# Designing a minibinder against a Gossypium disease resistance protein

The site on this Gossypium disease resistance protein posed a mixed chemical problem: greasy helical side chains, a strand's polar backbone and charged groups all lay close together. The candidate partner was a 63-residue minibinder. All structures and outcomes here were computed, and none was measured in an assay.

Target sequence, possibly a single domain: MSWLILAPNLRDLVISWCPEMEEILSEEKLGEVADVIGISYPKPFLKLETLYLSCLPKLKSIYWDALPFPCLKLIHIGGCRELKKLPLNSNSAKGNLLSIEGSKDWWARVEWKNEATRDAFLPSFKLLY

Starting binder: SPHIYIKDDRVIIPDPKSPNIELFFDSREEADEFKKELKELGEFSKKEFSVSRKNGRYVLRIR

Folding the sequences together gives this model.
Amino acid sequence: MSWLILAPNLRDLVISWCPEMEEILSEEKLGEVADVIGISYPKPFLKLETLYLSCLPKLKSIYWDALPFPCLKLIHIGGCRELKKLPLNSNSAKGNLLSIEGSKDWWARVEWKNEATRDAFLPSFKLLY
Amino acid sequence: SPHIYIKDDRVIIPDPKSPNIELFFDSREEADEFKKELKELGEFSKKEFSVSRKNGRYVLRIR
């Protein structure tokens, strides 16, 4: 889905029931898109408020690095069993009232770069039920 | 074939004609501009697009 770099004003991204999707943005494919359009690409999701991902059993990656997410308010992760990394560092979504919704089992499987990053986002976690 | 399943105590009925990807914008003009850019990509030449109002925003659906 590397064509998402063409939507700098995107507010909400909702993806559901894509059983073959393994990644949302690919470093390799983004390089190919940038070469075709002849420009460097900005960081994606600069205006994004909602990232809603549901029933993506093969999804492994949203973005290969951390992103600033200056407007992000909600991350919803449901039925994404292979998603173990979030594109977050301790400065991502800083100052936002962020909610990260997911199952307890999913949250326990998330691999954080370090404890400080985990501690920064633990207060944002909301159990879906 | 569409499948009915239960997720998070909700019954979910995937419609094979429903878009799997929804992109929300603050204005119809922004949604229409992005739709135009996507149509210029060869991989979307046979895709159907719709823009409608939802939750106070404009949603572009691709199917």

Initially, the binder's third strand paired with the target's backbone between Arg11 and Ser16, while its helix lay against target Trp3, Leu6 and Ala7. At each step, a script changed the running best, and the variant was compared with it.

## 1. Asn20Gln

Asn20Gln, in the binder's third strand, gave a predicted gain and became the running best. Both amides kept the backbone pairing with target Ser16 and touched Cys18, but glutamine lost a hydrogen bond to the Trp17 backbone. The pose also shifted, so local contacts did not explain the gain.

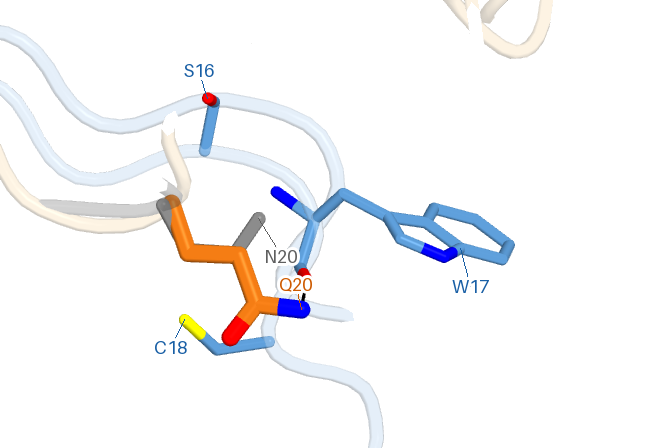
Asn20Gln beside target Ser16, Trp17 and Cys18, with the old side chain gray, the new one orange and target residues blue. The close-ups each come from a single predicted structure, whose polar contacts are dashed; only those that persist from model to model count as bonds in the text.

## 2. Glu37Lys

With Glu37Lys in its helix, the binder was predicted to bind more tightly, and the change was kept. Glutamate had only grazed target Leu6, whereas lysine rested against it. Lysine's longer hydrocarbon stem probably suited this greasy neighbor.

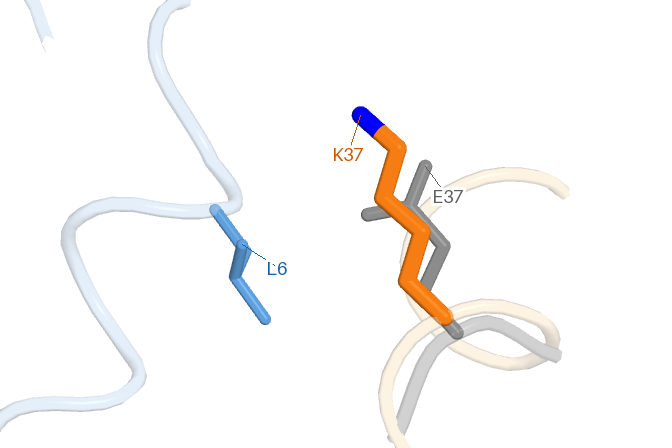
Glu37Lys beside target Leu6.

## 3. Arg10Val, Asp26Tyr and Lys37Ser

Together, Arg10Val, Asp26Tyr and Lys37Ser caused a large predicted loss and were discarded. The variant could not be placed reliably. Binder Arg10, in the second strand, had lacked a consistent partner, but loop residue Asp26 had formed a salt bridge with target Arg11, and Lys37 had covered target Leu6. Removing either interaction might have mattered.

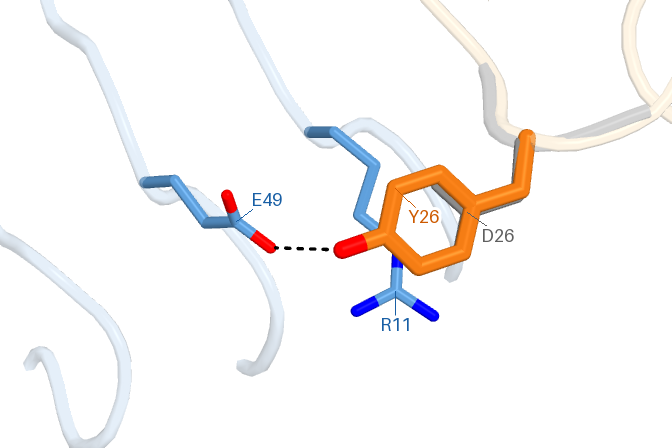
Asp26Tyr beside target Arg11 and Glu49.

## 4. Leu23Glu

Leu23Glu, in the pairing strand, made a far poorer predicted binder and was dropped. Leucine had nestled against target Trp3 and Leu10; with glutamate, no dependable pose emerged. Burying a carboxylate among these nonpolar groups was probably too costly.

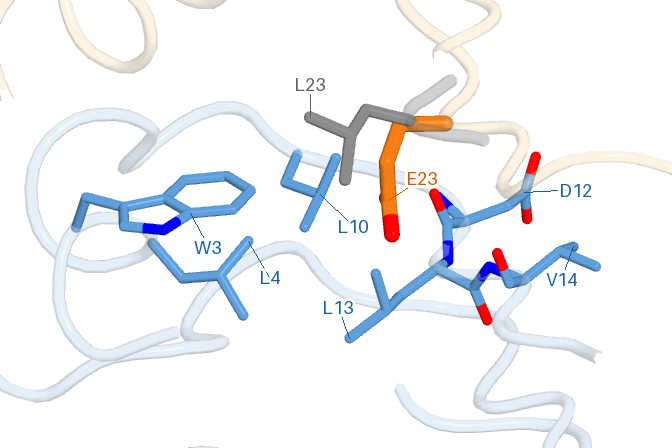
Leu23Glu, with the variant laid onto the earlier pose, beside target Trp3, Leu4, Leu10, Asp12, Leu13 and Val14.

## 5. Asp8Leu, Pro19Glu and Phe44Leu

The loop changes Asp8Leu, Pro19Glu and Phe44Leu produced a predicted loss and were not kept. Binder position 8 lost its faint contact with target Tyr129, and Leu44 still met target Trp3. Glu19 lay against the target's Trp17, Cys18 and Pro19, making more contact than the binder's proline had, and binder Ile21 reached target Ile15. These added contacts left the loss unexplained.

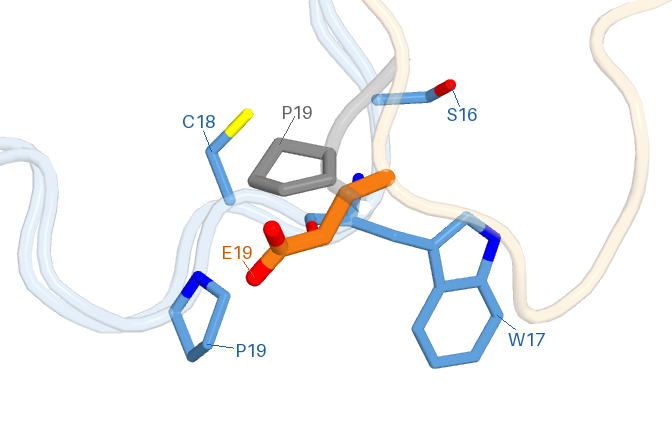
Pro19Glu beside the target's Ser16, Trp17, Cys18 and Pro19.

## 6. Asp26Glu

The Asp26Glu variant was predicted to bind more weakly, so aspartate stayed. The salt bridge with target Arg11 gave way to a glancing contact. Since the charge was unchanged, the extra methylene probably misplaced the carboxylate.

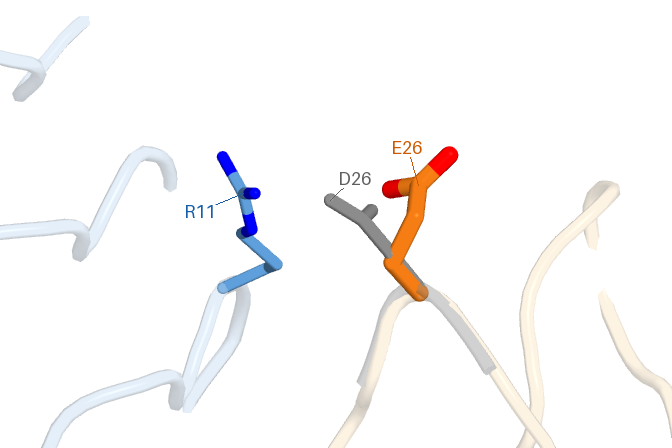
Asp26Glu beside target Arg11.

## 7. Arg10Tyr, Phe25Leu and Lys37Trp

A large predicted loss followed Arg10Tyr, Phe25Leu and Lys37Trp, and all were discarded. In the pairing strand, binder Phe25 had spanned target Ala7, Asn9 and Leu10, but leucine reached only Leu10. Binder Tyr10 brushed target Cys55 and Gly79, while Trp37 met target Leu6 and Ile37. Binder Gln20 and Leu41 also gained contacts. Losing the broad ring at position 25 was a plausible cause, though it was not tested alone.

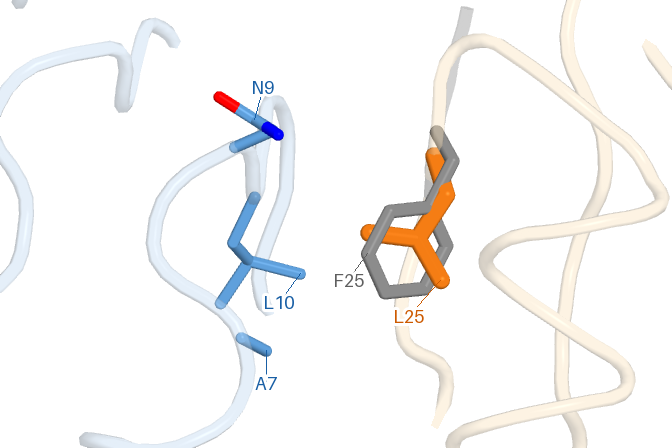
Phe25Leu beside target Ala7, Asn9 and Leu10.

## 8. Leu41Met

Leu41Met left predicted binding about the same and was not adopted. The loop leucine had skimmed target Trp3 and Leu6, while methionine settled against Trp3. More contact with that ring brought no evident benefit.

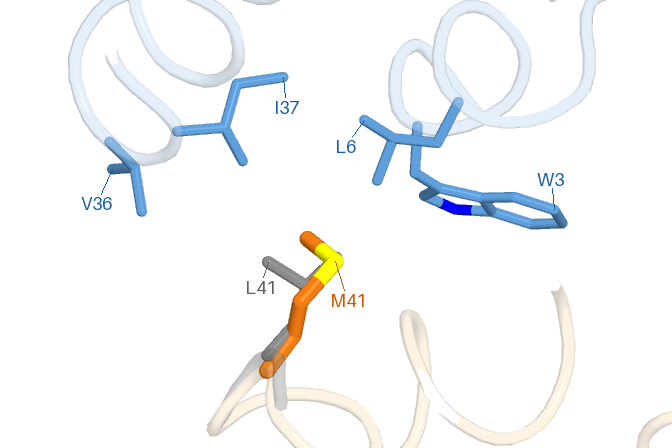
Leu41Met beside target Trp3, Leu6, Val36 and Ile37.

## 9. Pro19Phe

Pro19Phe made no clear predicted difference, so proline remained. It had lightly touched target Ser16, Trp17 and Cys18, and phenylalanine grazed only Ser16. Binder Gln20 and Ile21 gained contact with target Cys18 and Trp3, respectively, but the new ring apparently found little to cover.

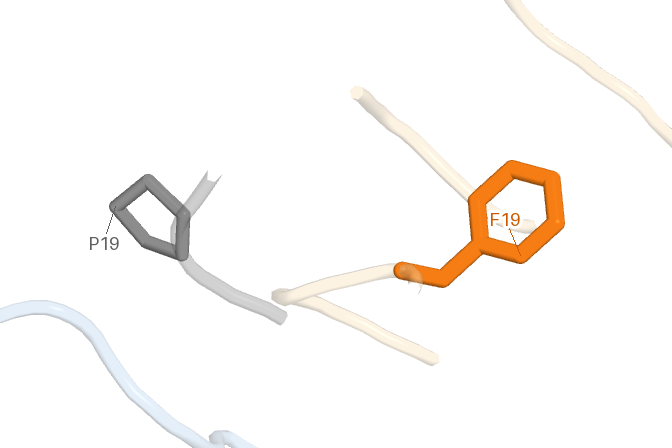
Pro19Phe, with the old binder laid onto the new pose and no target residue close enough to draw.

## 10. Ile13Val

Predicted binding held level with Ile13Val, which was set aside. The loop isoleucine had no persistent partner, whereas valine touched target Trp17, apparently to little effect.

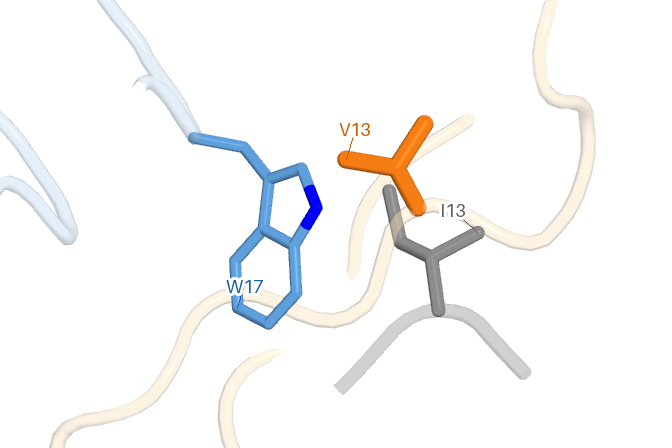
Ile13Val beside target Trp17.

## 11. Arg57Trp

The Arg57Trp variant, altered in the fifth strand, was predicted to bind far more weakly and was rejected. Despite lying against the like-charged target Arg11, arginine had formed salt bridges with target Asp12 and Glu49. Tryptophan yielded no trustworthy pose, probably because a bulky neutral ring could not replace that charge pairing.

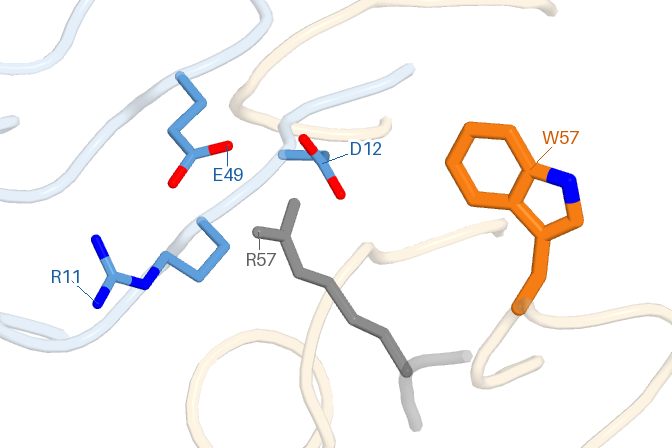
Arg57Trp, with the variant laid onto the earlier pose, beside target Arg11, Asp12 and Glu49.

## 12. Glu30Thr

Glu30Thr, in the helix, brought a predicted loss and was dropped. Threonine still touched target Asn9 but lacked glutamate's hydrogen bond to it. The shorter side chain probably could not reach the amide in a suitable orientation.

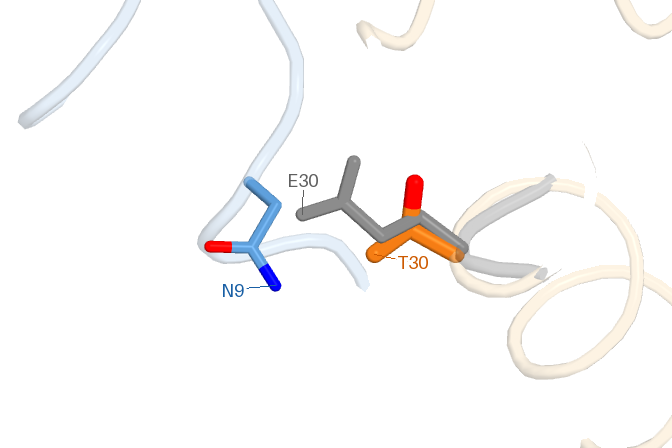
Glu30Thr beside target Asn9.

## 13. Asp15Gln, Glu22Tyr and Phe34Met

Combining Asp15Gln, Glu22Tyr and Phe34Met gave a better predicted binder, the new running best. Binder loop position 15 stayed without a regular partner. In the strand, Tyr22 kept the backbone pairing with target Val14 and added side-chain contact, while binder Phe24 lost its contact with that valine. In the helix, Met34 covered target Trp3, Leu6 and Ala7 as phenylalanine had, and Lys37 gained a hydrogen bond to the Leu6 backbone. The tyrosine contact or an adjusted helix might have helped, but no change was isolated.

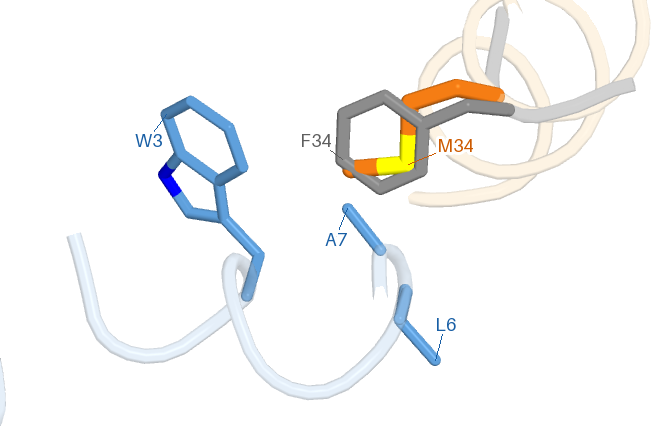
Phe34Met beside target Trp3, Leu6 and Ala7.

## 14. Asp9Tyr

Asp9Tyr was neutral for predicted binding and was not retained. The loop aspartate had grazed target Leu74, and tyrosine found no lasting partner, although binder Ile4 gained contact with target Tyr52. Position 9 seemed peripheral.

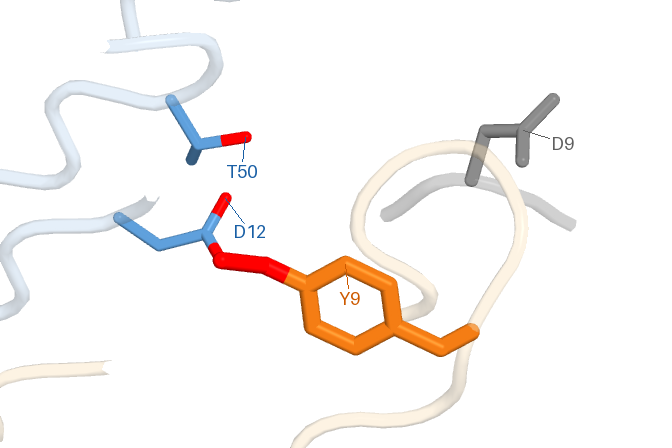
Asp9Tyr, with the old binder laid onto the new pose, beside target Asp12 and Thr50.

## 15. Lys17Gly, Ser18Lys and Phe44Met

The loop changes Lys17Gly, Ser18Lys and Phe44Met left the prediction essentially unmoved and were not kept. Glycine gave up most of lysine's contact with target Trp17, binder position 18 remained marginal, and Met44 still met target Trp3. Binder Ile4 and Ile6 reached target Tyr52 and Thr50, and binder Arg10 formed a salt bridge with target Asp12. Binder Glu30 lost packing against target Asn9, so these effects may have cancelled.

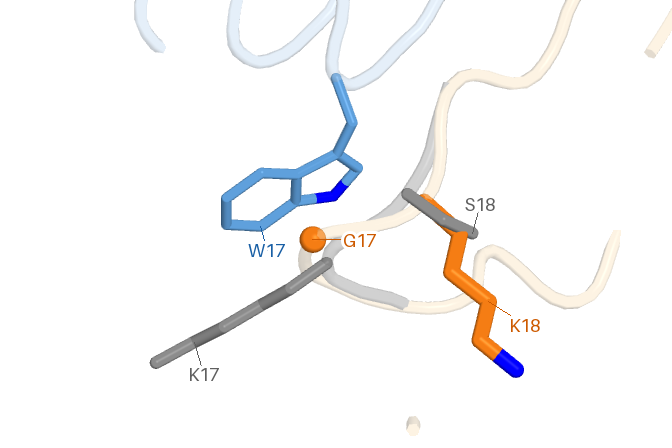
Ser18Lys and Lys17Gly beside target Trp17.

## 16. Ile4Val, Lys17Gly and Phe44Met

Neither a predicted gain nor a loss came from Ile4Val, Lys17Gly and Phe44Met, and the running best stood. Shortening binder loop residue 4 removed its contact with target Val14. Gly17 and Met44 behaved as before, and Glu30 again lost packing against target Asn9, while binder Glu43 reached target Trp3. These loops appeared tolerant.

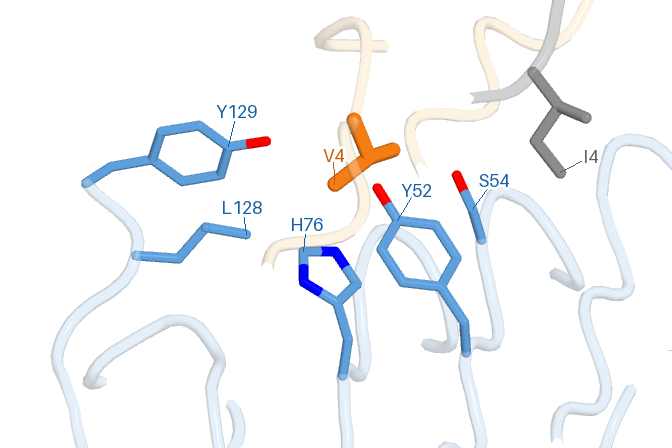
Ile4Val, with the old binder laid onto the new pose, beside target Tyr52, Ser54, His76, Leu128 and Tyr129.

## 17. Ile13Val

Ile13Val, applied to the newer running best, left predicted binding about equal and was not adopted. Isoleucine now lay against target Val14 and Tyr52, and valine preserved both contacts. The extra carbon seemed dispensable in either setting.

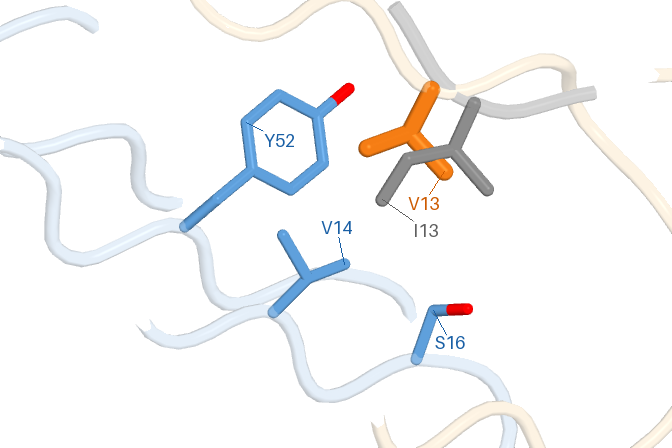
Ile13Val beside target Val14, Ser16 and Tyr52.

## 18. Phe25Met, Asp26Asn and Arg57Gln

Phe25Met, Asp26Asn and Arg57Gln together made a much poorer predicted binder and were discarded. Binder Met25 retained target Leu10 but lost Ala7 and Asn9. Binder Asn26 and Gln57 offered hydrogen bonds to target Arg11 and Asp12 in place of salt bridges, and the link to Glu49 vanished. Binder Ile6 reached target Asp12, but Lys37 lost its bond to the Leu6 backbone. Lost charge pairing and reduced coverage may both have contributed.

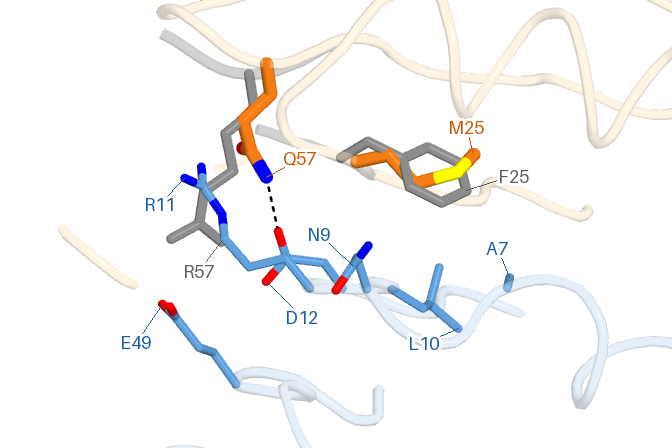
Arg57Gln and Phe25Met beside target Ala7, Asn9, Leu10, Arg11, Asp12 and Glu49.

## What the predictions favored

The best design came from step 13 and carried Asp15Gln, Asn20Gln, Glu22Tyr, Phe34Met and Glu37Lys. It showed a large predicted gain over the start, with a confidently modelled interface.

Final binder: SPHIYIKDDRVIIPQPKSPQIYLFFDSREEADEMKKKLKELGEFSKKEFSVSRKNGRYVLRIR

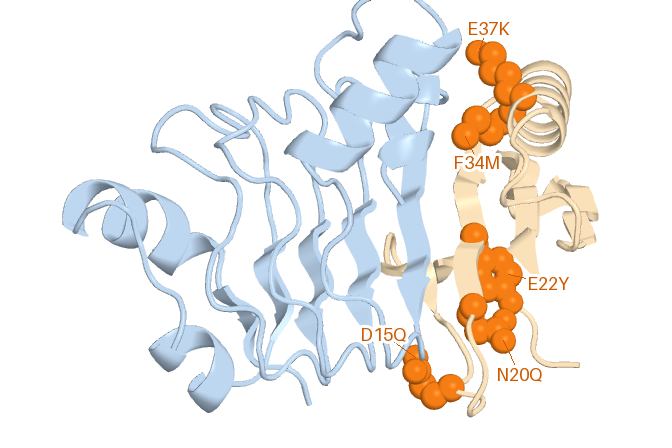
The final complex, with the target pale blue, the binder pale orange and side chains that differ from the start as orange spheres.

The favored designs paired binder positions 20, 22 and 24 with the backbone of target Ser16, Val14, Asp12 and Arg11. Beside that pairing, they covered target Trp3, Leu6, Ala7 and Leu10 with nonpolar side chains: Leu23, Phe25 and Met34, supported by Leu38, Phe44 and Ile62. Glutamine at 20 and lysine at 37 each gave a predicted gain alone, whereas the evidence for Tyr22, Met34 and Phe25 came only from combined changes.

The polar positions appeared more exacting than the outer loops. The predictions favored a short carboxylate at binder position 26 for target Arg11, arginine at 57 for target Asp12 and Glu49, and glutamate at 30 for target Asn9. They argued against a buried charge at 23, a longer acid at 26, a shorter side chain at 30, loss of the positive charge at 57 and, less certainly, removal of the ring at 25.